Side-chain replacements in a minibinder against a Priestia koreensis RNA helicase

The target is an RNA helicase from Priestia koreensis, possibly a single domain of it, and the binder is a 92-residue helical miniprotein. All structures and binding outcomes here come from calculation, and none has been measured.

Target sequence: MKKLVYYIDRGNENYERFYEYAASNVDSDELYARQLCTYLIKDETEYQLLYNEMAADEEFLILQELRPNKRNIDEKSYFYGFNGIPIEFRTIDSLNQHTFLTATSVRDHWSAIRYLLKDYVQVPDHGLYEVTSTELDEDRGCYVIYVNE

Starting binder sequence: DEEFKYDMIRLLNHLKNYLIYKGMPKDEAKGYMEEILKVLENSGNYTKEGLEKLEEAVEKVREKVKEKMGDDDEELDEKFEKLLELIEEKMQ

The starting design lies against the target mainly through helix 1. Binder E3 pairs with target R71, Y6 rests on target R71 and R140, and R10 forms salt bridges with target D43 and E44. Further along, N13, H14 and N17 make hydrogen bonds, while I20 and Y21 meet a target strand. Helix 2 reaches the aromatic loop of target F79, Y80 and F82.

Each step modifies the incumbent, the best design so far, and is judged against it. Residues belong to the binder unless labelled as the target's.

Step 1. I9→R, R10→L, K16→A and Y21→M, all in helix 1, are together predicted to be neutral. L10 gives up the salt bridges to target D43 and E44, while R9 adds a hydrogen bond to the backbone of target S77. A16 meets target F79, and M21 keeps target Y19 but loses target E20. Gains and losses may cancel, and the incumbent stays.

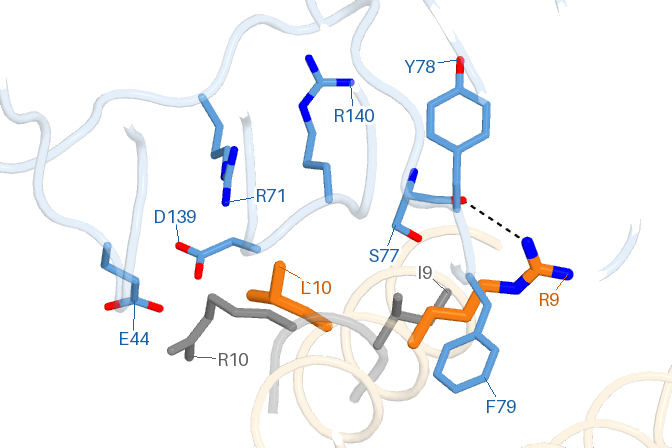
R10→L and I9→R near target E44, S77 and D139, with old side chains gray, new ones orange and target residues blue. Each close-up shows one of several predicted models, with close polar atoms joined by dashes; the text follows the consensus of the predictions, so the two can differ.

Step 2. The pair I9→Y and H14→Y is predicted to destabilize the complex. In the incumbent, I9 rests against target S77, and H14 hydrogen-bonds to target D139 and the backbone of target D43. The variant cannot be placed reliably, so its contacts are unknown. Bulky tyrosines might crowd either site, and neither is kept.

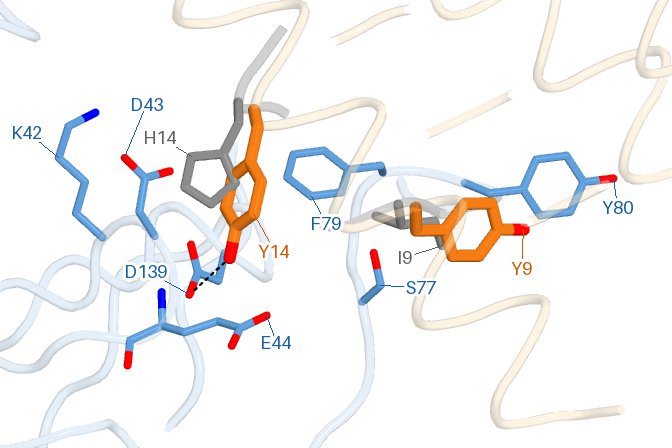
H14→Y and I9→Y with target D43, S77, F79 and D139.

Step 3. E3→A, K5→Y, N17→Y and M24→E give a predicted loss and are dropped. Alanine cannot make E3's salt bridge to target R71, and tyrosine displaces the amide that bonds to target E138. K5 and M24 had little or no contact to lose. With no dependable model of this complex, the cause remains open.

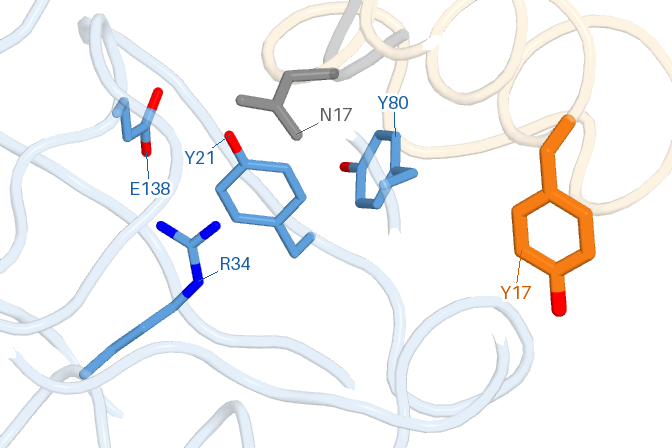
N17→Y, laid onto the earlier design's pose, near target Y21, R34, Y80 and E138.

Step 4. G23→Q, in the loop after helix 1, leaves predicted binding about the same. Glycine only grazes target N25, whereas glutamine hydrogen-bonds to it, and K30 meanwhile loses contact with target Y80. A bond at the edge of an interface competes with water and may be worth little. The incumbent stands.

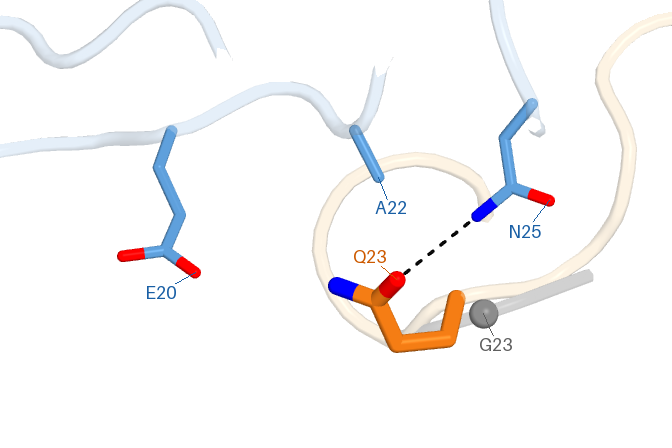
G23→Q beside target E20, A22 and N25.

Step 5. Y6→N is predicted to stabilize the complex greatly. The tyrosine leaned on target R71 and R140. Asparagine instead sits against target S77, with hydrogen bonds involving the backbones of both partners. I9 also gains target Y78, while R10 leaves its packing against target E44 and approaches the like-charged target R71. The small amide probably lets helix 1 settle closer to this loop. This variant becomes the incumbent.

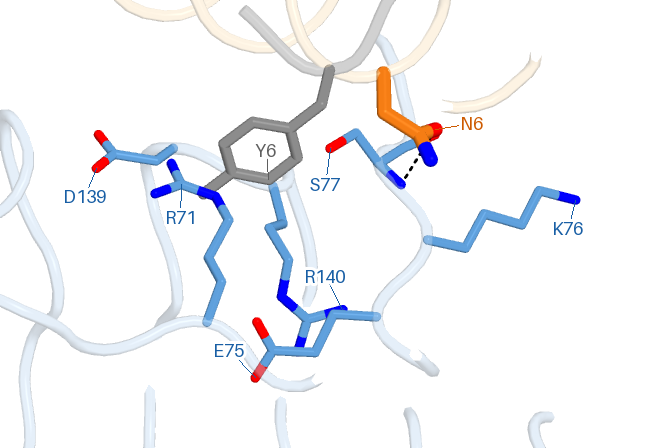
Y6→N among target R71, K76, S77 and R140.

Step 6. The calculation disfavors R10→T with E34→F. Threonine removes the like-charge pairing with target R71 and hydrogen-bonds to it, and in helix 2, F34 meets target F82 where E34 met target F79. However, H14 loses packing with target D43, and binder Y21 with target E20. Attractive local changes may thus loosen other contacts. Both replacements are discarded.

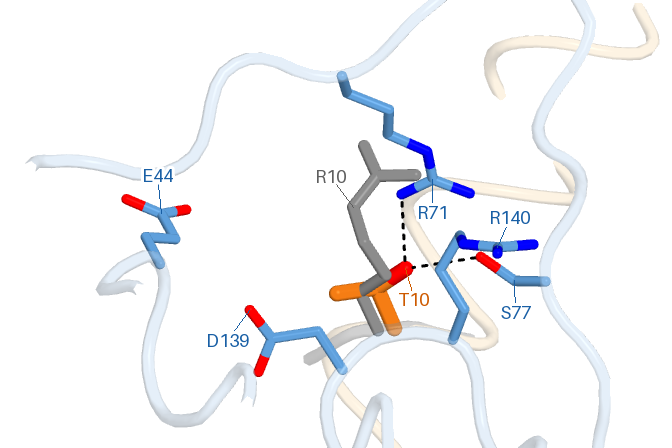
R10→T with target R71, S77 and D139.

Step 7. L37→H, in helix 2, is predicted to be deleterious. Histidine retains leucine's contact with target F79 and adds target F82, but L12 and K16 both lose target F79. A polar ring probably makes a poorer lining for the hydrophobic surface around that phenylalanine. Leucine stays.

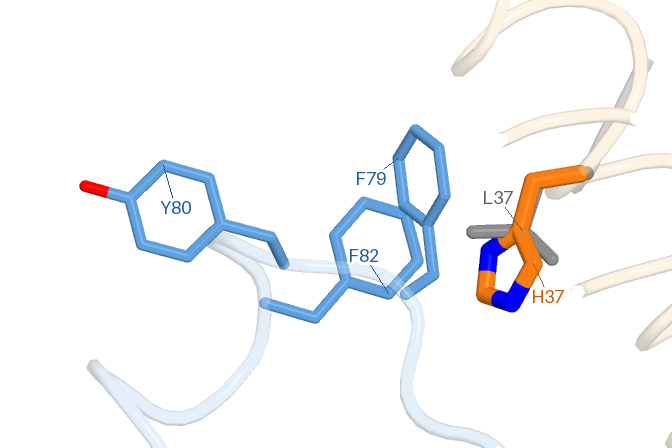
L37→H facing target F79, Y80 and F82.

Step 8. I9→W with K16→F brings a large predicted loss. Isoleucine touches target S77, Y78 and F79, but tryptophan misses the last of these. F16 keeps target F79 while L12 loses it, and hydrogen bonds from N17 to target E138 and G23 to target N25 disappear. The large indole may wedge the helix away, though its effect is not isolated. The incumbent is unchanged.

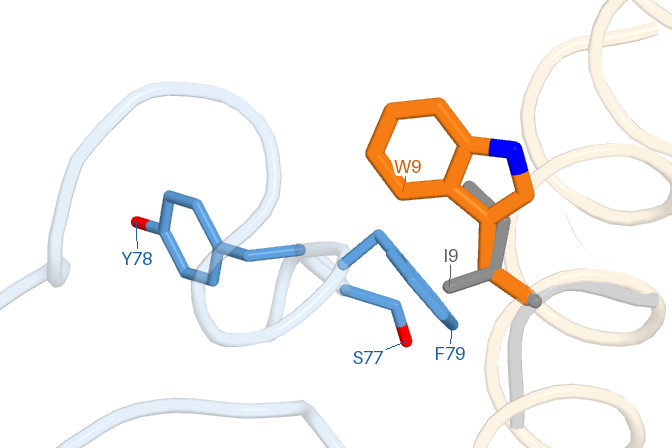
I9→W against target S77, Y78 and F79.

Step 9. K16→Y and D27→E are favored by the calculation, and both enter the incumbent. Tyrosine, like lysine, lies against target F79, but offers it a broad aromatic face. Position 27 makes no lasting target contact either way. H14 gains a hydrogen bond to target E44, and N17 trades its bond to target E138 for packing. Ring contact is a plausible source of the gain, which would point to tryptophan as the problem in step 8, but neither step separates its replacements.

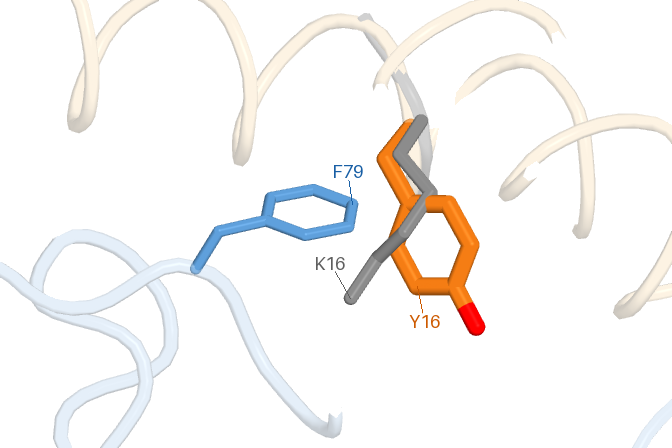
K16→Y next to target F79.

Step 10. N6→I, I9→S, M24→H and K26→L are predicted to destabilize the complex severely. I6 still touches target S77 but lacks the hydrogen bonds. S9 bonds to the backbone of target Y78 at the expense of isoleucine's packing, L26 loses the salt bridge to target E30, and H24 remains peripheral. New salt bridges from D7 and R10 apparently cannot compensate, and the set is rejected.

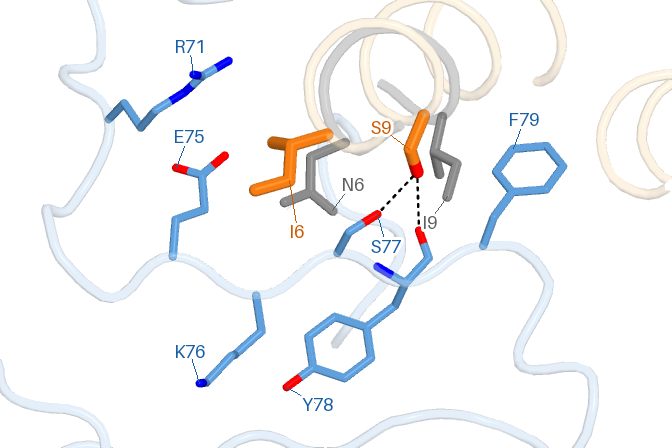
N6→I and I9→S along target K76, S77, Y78 and F79.

Step 11. Y21→A, G23→Q, K53→L and K64→E yield a predicted gain, and all are carried forward. Alanine touches target Y19 and Y21 where tyrosine touched target Y19 and E20. Q23 loses glycine's backbone bond to target N25, but the backbones of M24 and K26 now bond there, and K79 pairs with target D43. Positions 53 and 64, in helix 3, are off the interface. A smaller residue 21 may allow a closer approach, though the credit belongs to the group.

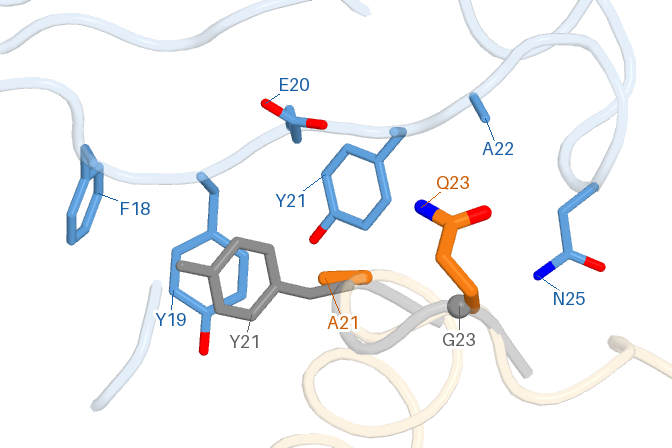
Y21→A and G23→Q near target Y19, E20, Y21 and N25.

Step 12. I20→S is strongly disfavored by the calculation. Serine still touches target Y21, but the backbone hydrogen bonds from positions 20 and 24 to target N25 vanish, as does H14's bond to target E44. Isoleucine's larger nonpolar surface probably seats this end of the helix on the tyrosine ring, so it is retained.

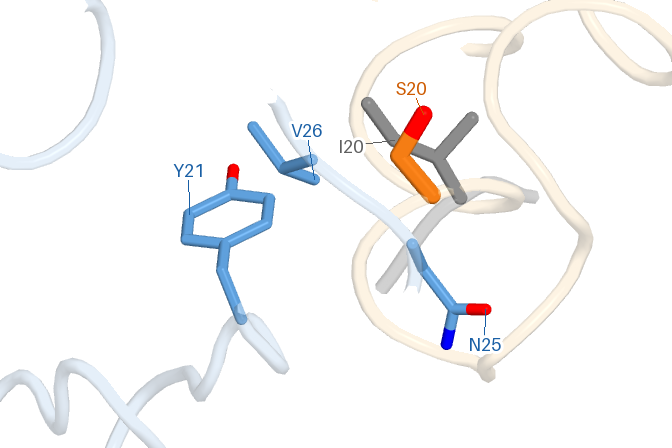
I20→S with target Y21, N25 and V26.

Step 13. N17→R with E56→D is predicted to be deleterious. Arginine keeps the contact with target E138, adds target Y80 and forms a salt bridge with target E30, but it also brings its positive charge near target R34. H14 loses its bond to target E44, and A21 parts from target Y21. Position 56 lies away from the target. Neither replacement is adopted.

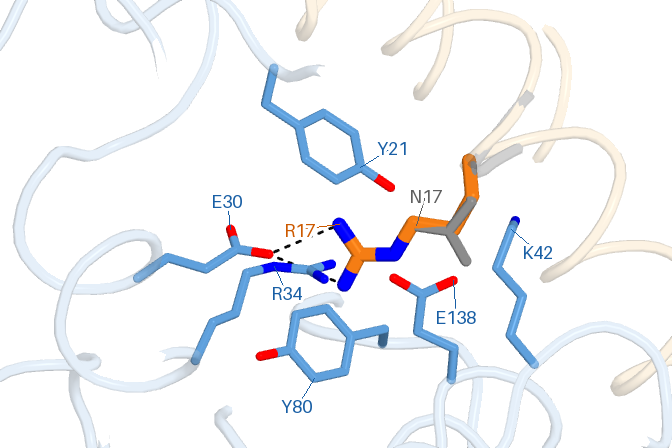
N17→R among target E30, R34, Y80 and E138.

Step 14. Y18→H, Q23→D, E34→L and L37→F produce no clear predicted change, so the incumbent holds. H18 gains a hydrogen bond to target Y19, and D23 stays marginal. L34 touches target F79 and F82, and F37 keeps target F79, but I9 and Y16 lose it. Helix 2 seems to take over contact from helix 1 without adding to the total.

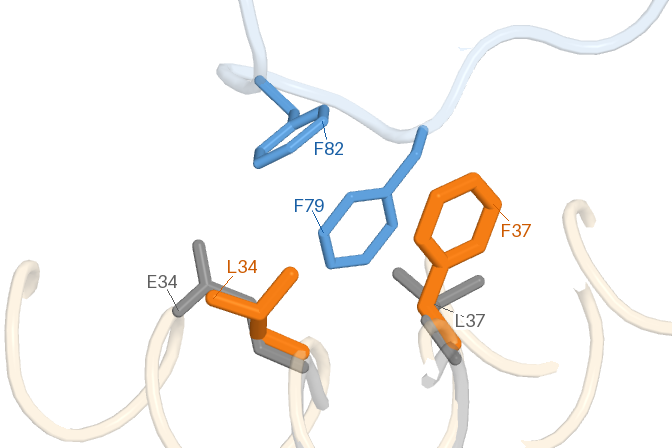
E34→L and L37→F against target F79 and F82.

Step 15. N17→R alone is predicted to destabilize the complex, and asparagine stays. The arginine again pairs with target E30 while lying near target R34, and H14 again loses its bond to target E44. An added backbone bond to target Y19 does not rescue it. This replacement could therefore account for step 13, perhaps because repulsion and bulk outweigh the salt bridge.

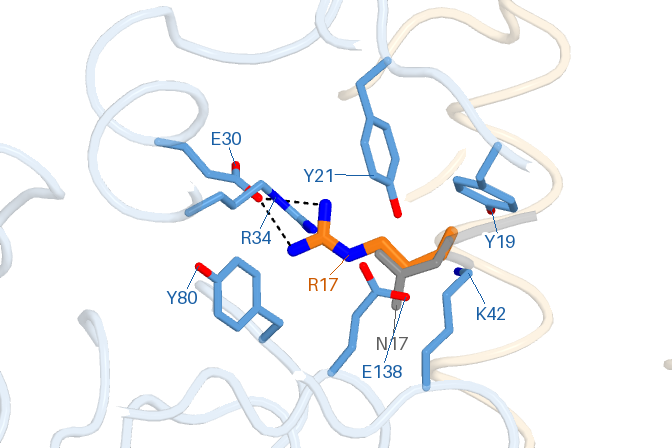
N17→R with target Y19, E30, R34 and E138.

Step 16. K22→G, at the end of helix 1, causes a large predicted loss and is set aside. K22 has no persistent target contact, and the variant's placement is uncertain, so contacts offer no explanation. Glycine is flexible and a poor helix former, and it may unsettle the turn that faces target N25.

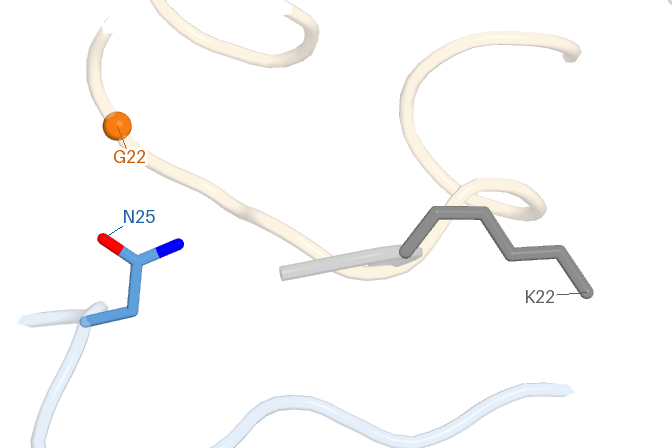
K22→G, laid onto the earlier design's pose, near target N25.

Step 17. I9→M, Y16→H, A21→V and E75→D are predicted to be highly deleterious. They alter the residues touching target S77 through Y80 and target Y19 and Y21, along with a helix 4 acid near target D43. No trustworthy pose emerges, so the loss cannot be assigned to any one of them. The incumbent remains.

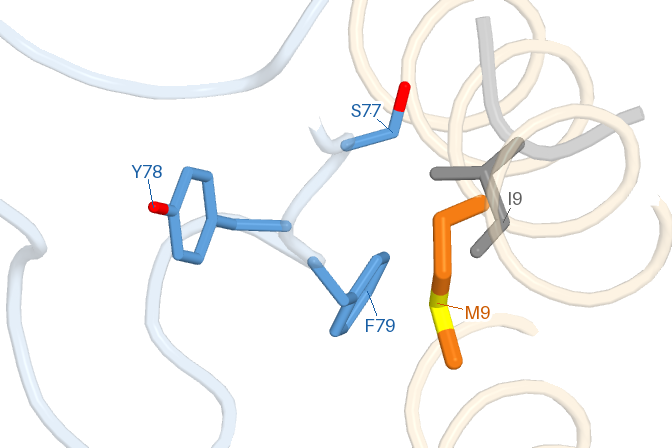
I9→M beside target S77, Y78 and F79.

Step 18. E2→Q with K60→V is predicted to be neutral. Neither position, in helix 1 and helix 3 respectively, holds a contact with the target before or after, which fits the outcome. They are not carried forward.

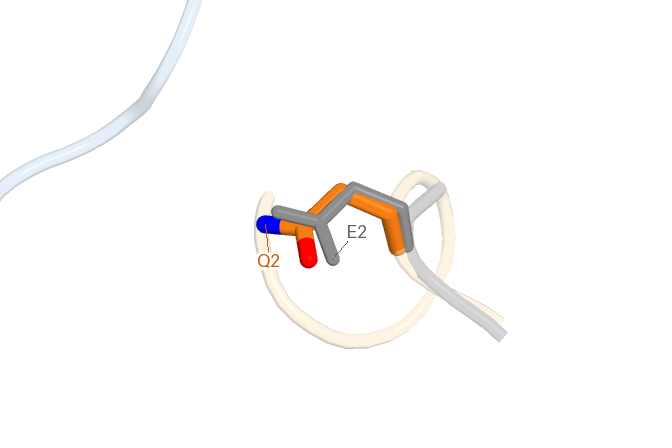
E2→Q, with no target residue close enough to be drawn.

The best design overall is the one from step 11, carrying Y6→N, K16→Y, D27→E, Y21→A, G23→Q, K53→L and K64→E. It is predicted to bind far better than the start, and its interface is modelled with confidence.

Final binder sequence: DEEFKNDMIRLLNHLYNYLIAKQMPKEEAKGYMEEILKVLENSGNYTKEGLELLEEAVEKVREEVKEKMGDDDEELDEKFEKLLELIEEKMQ

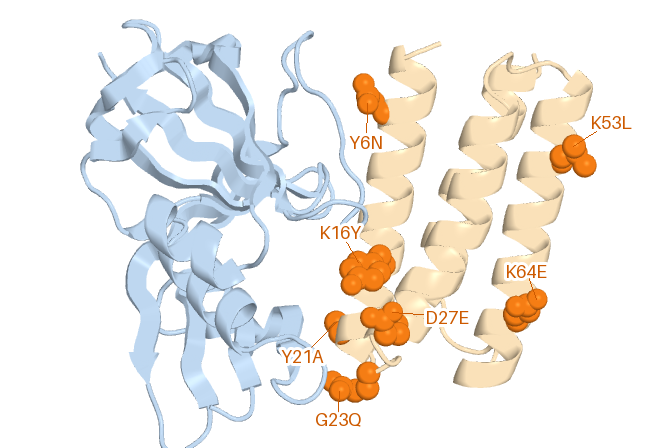
The whole final complex, with the target pale blue, the binder pale orange and side chains that differ from the start as orange spheres.

For this target, the predictions favor a helix fitted closely to the loop of target K76 through F82, with a second hold near target Y21 and N25. The clearest single-replacement evidence supports a small hydrogen-bonding asparagine at position 6, a sizeable hydrophobe such as isoleucine at 20, and leucine over histidine at 37. With less certainty, since they were varied in groups, the predictions favor isoleucine at 9, tyrosine at 16 and alanine at 21. I9, Y16, M33 and L37 together surround target F79. The acidic patch of target D43, E44, E138 and D139 is met by polar or basic side chains at 10, 13, 14, 17 and 79, though R10 is not clearly essential.

The calculations disfavor arginine at 17 near target R34, serine at 20, glycine at 22, and the combinations that put a large ring at 9. Extra hydrogen bonds or salt bridges bring no reliable predicted gain, especially when they come at the cost of the existing fit along helix 1.